User: The target is a DUF4242 domain-containing protein from Rhodohalobacter sp. SW132.

Target sequence: MPIYLPLKQYSNKKVPQNPKIYVMPKFVIERDLPGIHALNERDKKAAALNSYRAAKEIGPEIHWIHSYISKDKSHCVYVADNIDLVRKHADHADAPITNIFEIDYVLEITSSEGA

Starting binder sequence: DEEDALEAVIDAAEEYEDALDEQGIDLEDFTFHLVDEDDDEYLFYLINRYNTVLFFDLDSDGEVIDLEYEDYREYFRRR

The predicted pose of the binder on its target:
């Protein structure tokens, strides 16, 4: 369909002053998952999709970021408005959490170089 | 389509790069996440390692709109 758009408000100097930025608390969920390090690529993709969908089912106030997988444990990182949402996500997931903690920030070498 | 939508949102986010840089926020640190697609409208959130979150809607006319968190939640639940 050819689109002959009238000038949109978008052209009205959407030059952003500041984008709408939010900071959401970050949490890590630890789980014991024997054998998790040995998943094949298909099962890794399925696990990622399941984590994404589980968070989506709770609502817009929780987002899965990524997970760290070790031999028999996972450490799944979320941002959420509060810890109760994280616990609710854990109740939707197939495996109980062994630990949960709030992360204030990530310290890394770029933090020391870019400062 | 989803690839075109992602490219459009990336391009729109790049228009904020200078403003983000002035706040010490590196756009390259963000991961982009498609939340939902409905009739050529796409909802995204972007998030970085410092828990900074941005919300965008790509409407059916191809316009990318920077959303307040309250509006993002309304858009999310509408779908």
């Amino acid at each position: 369909m050819p689109i002959y758009l009238p000038l949109k408000q978008y052209s009205n100097k959407k030059v952003p002053q500041n984008p709408k930025i939010y900071v959401m608390p970050k949490f890590v969920i630890e789980r014991d998952l024997p054998g998790i390090h040995a998943l094949n690529e298909r099962d890794k993709k399925a696990a990622a999709l399941n984590s994404y969908r589980a968070a989506k089912e709770i609502g817009p106030e929780i987002h899965w970021i990524h997970s760290y997988i070790s031999k028999d444990k996972s450490h799944c990182v979320y941002v959420a408005d509060n810890i109760d949402l994280v616990r609710k996500h854990a109740d939707h997931a197939d495996a109980p959490i062994t630990n949960i903690f709030e992360i204030d920030y990530v310290l890394e070498i770029t933090s020391s170089e870019g400062a | 389509d989803e690839e075109d939508a992602l490219e459009a949102v990336i391009d729109a986010a790049e228009e904020y790069e200078d403003a983000l840089d002035e706040q010490g926020i590196d756009l390259e640190d963000f991961t982009f996440h498609l939340v939902d697609e409905d009739d050529d409208e796409y909802l995204f959130y972007l998030i970085n390692r410092y828990n900074t979150v941005l919300f965008f809607d790509l409407d059916s006319d191809g316009e990318v709109i920077d959303l307040e968190y309250e509006d993002y939640r309304e858009y999310f639940r509408r779908r």

Expert: All structures and effects here are model predictions, not binding measurements.

User: The first step changes the binder by p.Tyr45Gln/p.Asp59Gln. Strand residue Tyr45 packs against target His63; Asp59 has no lasting contact. What happens?

Expert: The variant is predicted to bind much more tightly and becomes the reference. Gln45 still meets His63, and Gln59 stays off the target. The pose shifts, bringing binder Tyr69 against target Met24 while some other contacts go. Slimmer glutamine may allow that resettling, though neither substitution is tested alone.

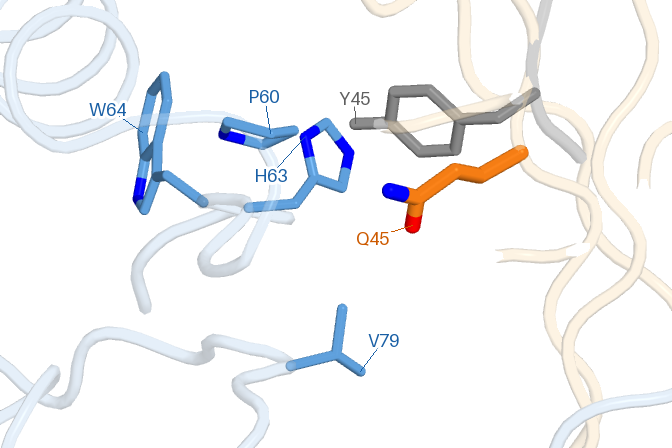
Binder p.Tyr45Gln near target Pro60, His63, Trp64 and Val79, with the old side chain gray, the new orange and target residues blue. These views use one predicted model apiece and draw its polar contacts as dashes; the text follows the consensus of the predictions, so the two can differ.

User: And p.Glu15Asp/p.Glu68Ser? Glu15 grazes target Val15, and loop residue Glu68 lies against target Lys20.

Expert: This is a better predicted binder, and both substitutions stay. Asp15 brushes target Gln17, Ser68 only skims Lys20, and binder Asp66 gains packing on target Pro19. Shortening residue 68 may give its neighbor room.

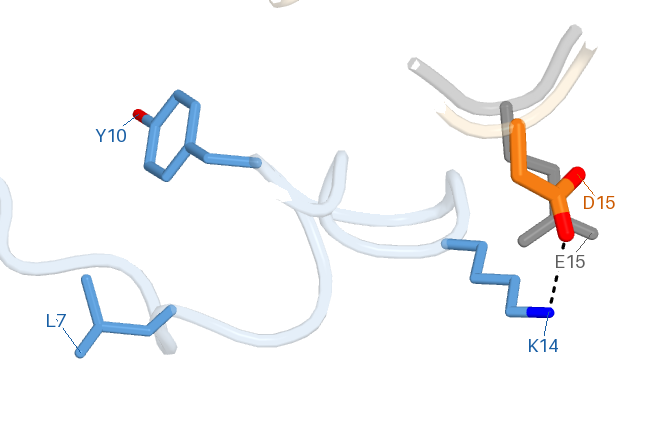
Binder p.Glu15Asp near target Leu7, Tyr10 and Lys14.

User: Next is p.Glu28Arg/p.Val35Ala/p.Arg73Leu. Glu28 hydrogen-bonds to target Ser111, Val35's backbone to target Tyr52, and Arg73 packs on target Pro60 and Glu61.

Expert: Predicted binding is much weaker. Both hydrogen bonds disappear. Leu73 keeps its partners, but binder Phe76 loses target Lys56 and Gly59, and binder Arg77 loses Pro60, suggesting that the second helix loosens.

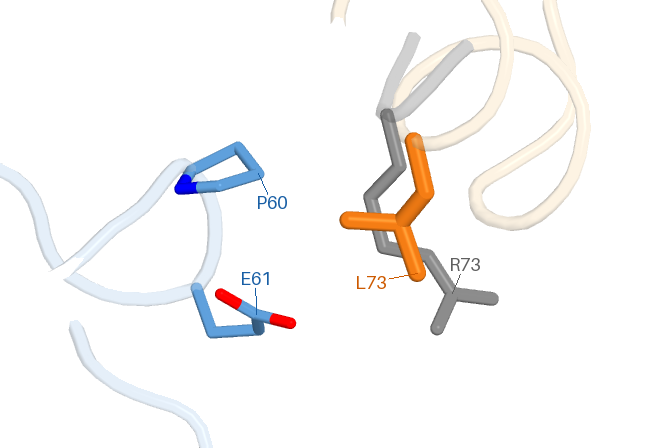
Binder p.Arg73Leu near target Pro60 and Glu61.

User: What about p.Val35Phe/p.Arg49Asp/p.Leu54Ala? Val35 bonds to target Tyr52, Leu54 covers target Ile21, and Arg49 lies along target Val106, Glu108 and Thr110.

Expert: It is a far poorer predicted binder, with no reliable placement. Aspartate could repel Glu108, and alanine would cover less of Ile21.

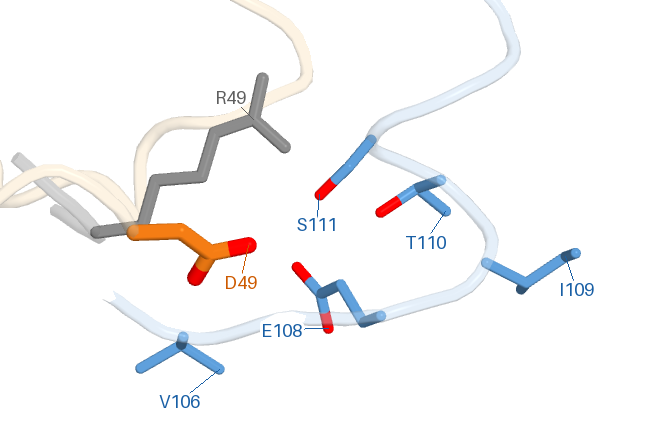
Binder p.Arg49Asp near target Val106, Glu108 and Thr110.

User: How does p.Tyr16Ile/p.Tyr69Phe fare? Tyr16 rests on target residues Gln17 through Pro19; Tyr69 packs on target Tyr22 and hydrogen-bonds to target Asp81.

Expert: It is predicted to bind much more weakly, and its position is uncertain. Phenylalanine lacks the hydroxyl for Asp81, and isoleucine offers Pro19 no flat ring. Either could matter.

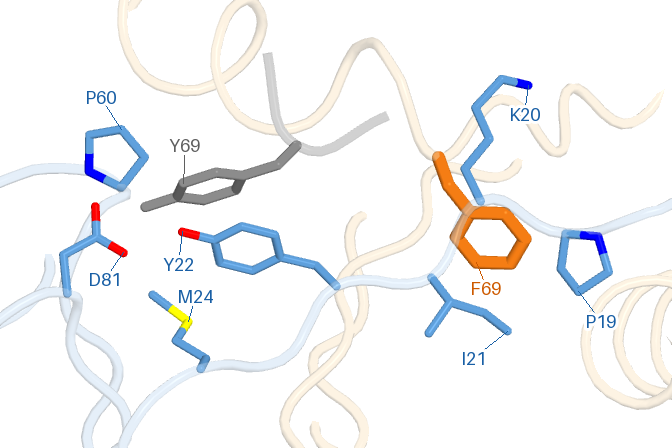
Binder p.Tyr69Phe, overlaid on the reference pose, near target Tyr22, Met24 and Asp81.

User: Consider p.Asn48Val/p.Val53Ser/p.Ser68Ala. Asn48 and Ser68 graze target Lys26 and Lys20, respectively. Val53 pairs backbones with target Tyr22 and packs on target Met24.

Expert: The prediction is much weaker binding, without a dependable pose. Serine favors strands less than valine does, so it may undermine the pairing.

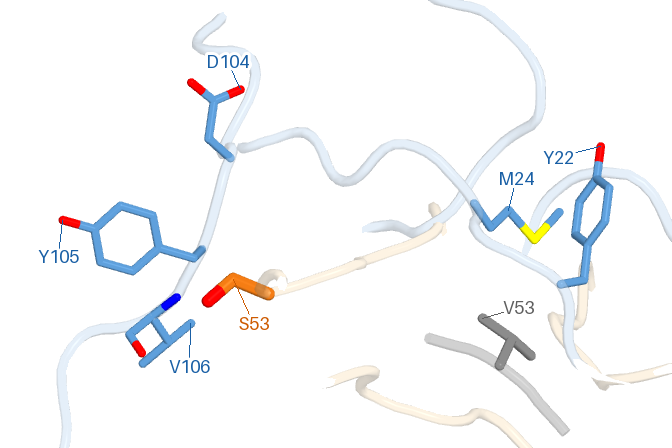
Binder p.Val53Ser, overlaid on the reference pose, near target Tyr22 and Met24.

User: And p.Leu67Gln/p.Arg73Glu? Leu67 hardly reaches target Lys20; Arg73 lies over target Pro60 and Glu61.

Expert: This makes a much poorer predicted binder that the model cannot place reliably. Glu73 would put like charges together at Glu61, and losing Leu67 might disturb the binder's own packing.

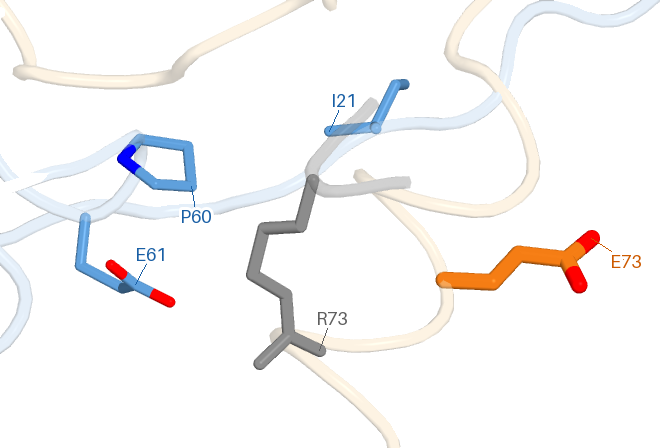
Binder p.Arg73Glu, overlaid on the reference pose, near target Pro60 and Glu61.

User: Now p.Ala19Leu/p.Phe76Asn. Ala19 sits against target Asn18, and Phe76 against target Lys56, Gly59 and Pro60.

Expert: Binding is predicted to weaken sharply, and no clear arrangement emerges. Small, polar asparagine probably cannot replace a ring lying over glycine and proline; leucine may also crowd Asn18.

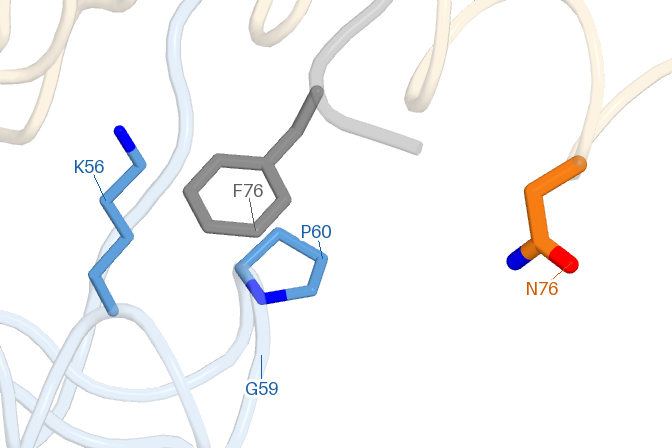
Binder p.Phe76Asn, overlaid on the reference pose, near target Lys56, Gly59 and Pro60.

User: What of p.Glu28Lys/p.Gln59Asp/p.Asp66Asn? Glu28 bonds to target Ser111, and Gln59 has no stable partner. Asp66 touches target Pro19 and forms a salt bridge and a hydrogen bond with target Lys20.

Expert: This design is predicted to bind more tightly and takes over as the reference. Lys28 merely brushes Ser111, and the restored Asp59 stays clear. Asn66 gives up the salt bridge and Pro19 but adds a hydrogen bond from its own backbone to Lys20. Hydrogen bonding may count for more than charge here, although the credit cannot be divided.

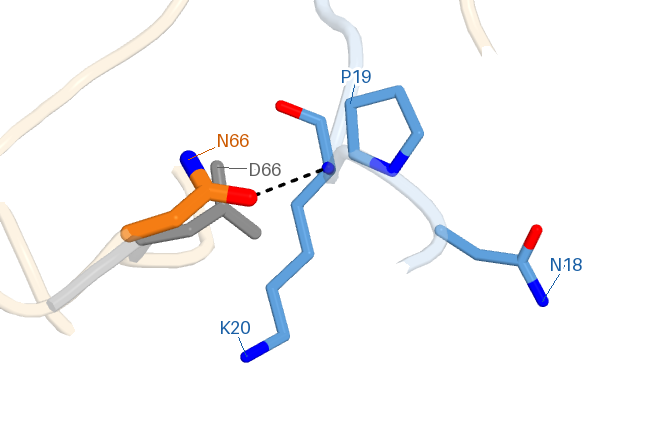
Binder p.Asp66Asn near target Asn18, Pro19 and Lys20.

User: Then comes p.Asn51Val/p.Phe76Ile. Asn51 pairs backbones with target Met24, packs on target Lys26 and bonds to target Ile103's backbone. Phe76 covers target Lys56, Gly59 and Pro60.

Expert: The result is a far poorer predicted binder with no trustworthy pose. Valine's side chain cannot hydrogen-bond to Ile103, and branched isoleucine may fit Phe76's site badly.

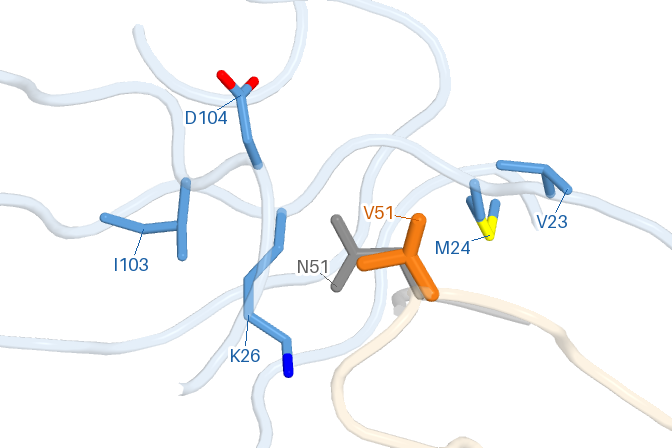
Binder p.Asn51Val, overlaid on the reference pose, near target Met24, Lys26 and Ile103.

User: And p.Asp29Leu/p.Gln45Thr/p.Thr52Val? Asp29 grazes target Thr110, Gln45 packs on target His63, and Thr52 skims target Ile21 through Val23.

Expert: Much weaker binding is predicted. Thr45 and Val52 keep the same partners, Leu29 brushes target Gly114, and binder Arg73 even gains a salt bridge to target Glu61. These contacts do not explain the drop.

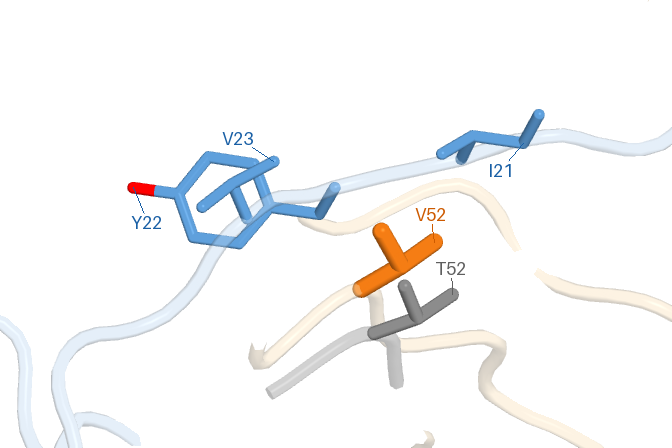
Binder p.Thr52Val near target Ile21, Tyr22 and Val23.

User: What does p.Gln23Phe/p.Asn51Phe do? Gln23 lightly touches target Pro19 and Ile21; Asn51 bonds to target Met24 and Ile103.

Expert: It is predicted to bind far more weakly, leaving the pose unresolved. Like valine, phenylalanine at 51 lacks the amide that could hold Ile103's backbone, and either new ring might crowd the interface.

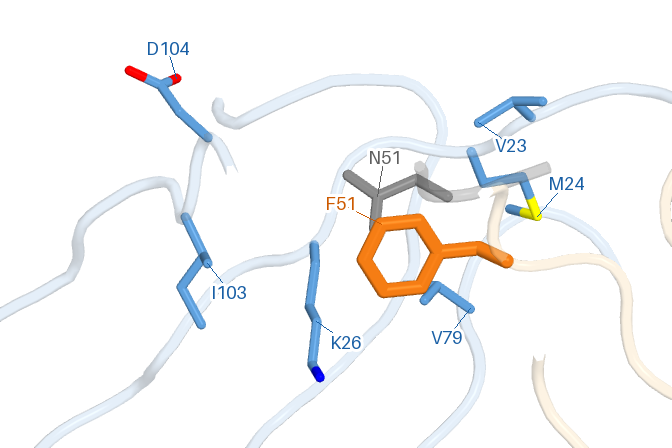
Binder p.Asn51Phe near target Met24, Lys26 and Ile103.

User: Take p.Arg49Asn/p.Ser68Met. Arg49 pairs backbones with target Val106 and packs on it and target Glu108; Ser68 grazes target Lys20.

Expert: Predicted binding weakens greatly, with no settled placement. Asparagine, like aspartate earlier, may lack the length and positive charge that suit this site, though Met68 could contribute too.

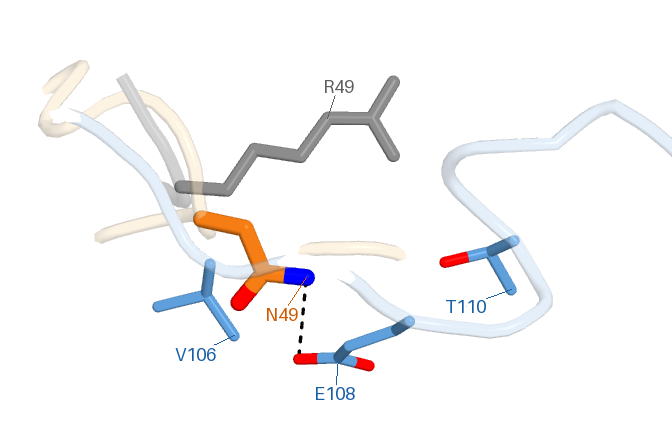
Binder p.Arg49Asn near target Val106, Glu108 and Thr110.

User: How about p.Val35Leu/p.Tyr72Trp? Val35 bonds to target Tyr52 and packs on target His63; Tyr72 rests on target Pro60.

Expert: That is a much poorer predicted binder. Leu35 retains both contacts, and Trp72 reaches His63 as well as Pro60. Extra bulk may strain the fit, but the contacts show no clear cause.

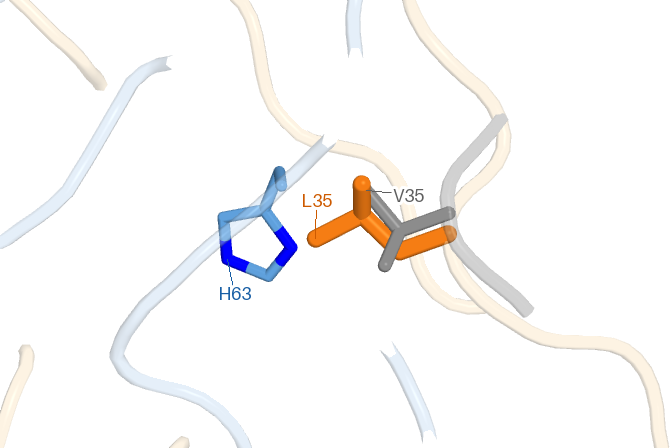
Binder p.Val35Leu near target His63.

User: And p.Thr52Ala/p.Arg77Tyr? Thr52 skims target Ile21 through Val23. Arg77 packs on target Pro60 and forms a salt bridge with target Glu61.

Expert: The variant is predicted to bind much more weakly and cannot be positioned with confidence. Tyrosine forfeits the charge pairing, while alanine may destabilize the binder's strand.

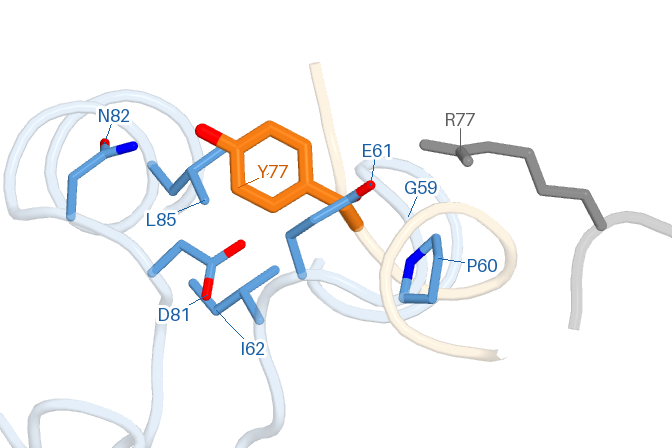
Binder p.Arg77Tyr, overlaid on the reference pose, near target Pro60 and Glu61.

User: What follows from p.Thr52Val/p.Asn66Leu? Thr52 lightly touches target Ile21 through Val23, and Asn66 hydrogen-bonds with target Lys20.

Expert: It is a far poorer predicted binder. Val52 packs on Ile21, but binder Leu54 loses that contact. Leu66 meets target Pro19 and drops the bonds to Lys20, which greasy contact probably cannot replace. Val52 also appeared in an earlier weakened variant, so it may share the blame.

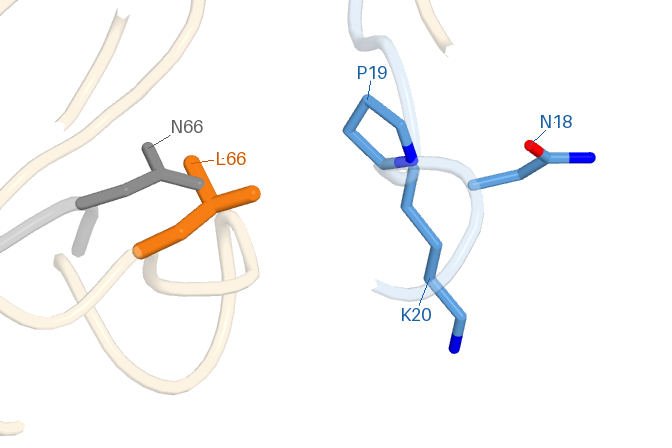
Binder p.Asn66Leu near target Asn18, Pro19 and Lys20.

User: Which design is best overall, and what does this target want?

Expert: The reference from step nine, carrying p.Glu15Asp/p.Glu28Lys/p.Tyr45Gln/p.Asp66Asn/p.Glu68Ser, is predicted to bind much more tightly than the start.

Final sequence: DEEDALEAVIDAAEDYEDALDEQGIDLKDFTFHLVDEDDDEYLFQLINRYNTVLFFDLDSDGEVINLSYEDYREYFRRR

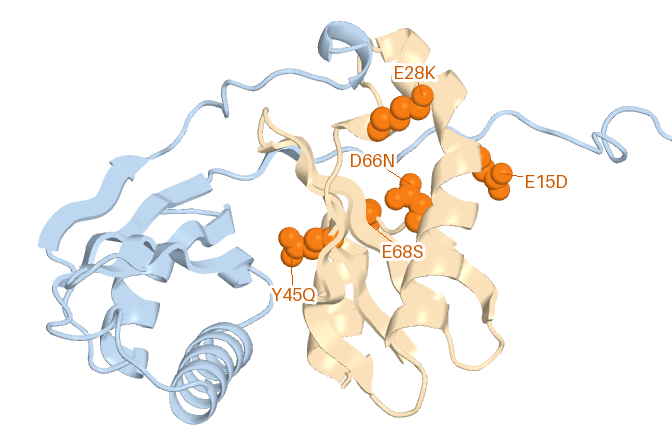
The final complex, with the target pale blue, the binder pale orange and side chains differing from the start as orange spheres.

The predictions favor a binder strand, through Asn51 and Val53, paired with target Met24 and Tyr22. Around it, they favor hydrogen-bonding side chains: binder Asn51 for target Ile103, Asn66 for target Lys20 and Tyr69 for target Asp81. Binder Tyr16, Leu20 and Leu54 supply nonpolar cover for target Pro19 and Ile21, while Val35 and Gln45 meet target His63.

The target's Pro60 region appears to suit aromatic binder Tyr72 and Phe76, with positive Arg73 and Arg77 beside target Glu61; binder Arg49 similarly suits target Glu108. The predictions argue against acids facing those glutamates, hydrophobic replacements at binder 51 or 66, and losing the ring at 76. Because every step combines substitutions, each of these preferences remains an inference.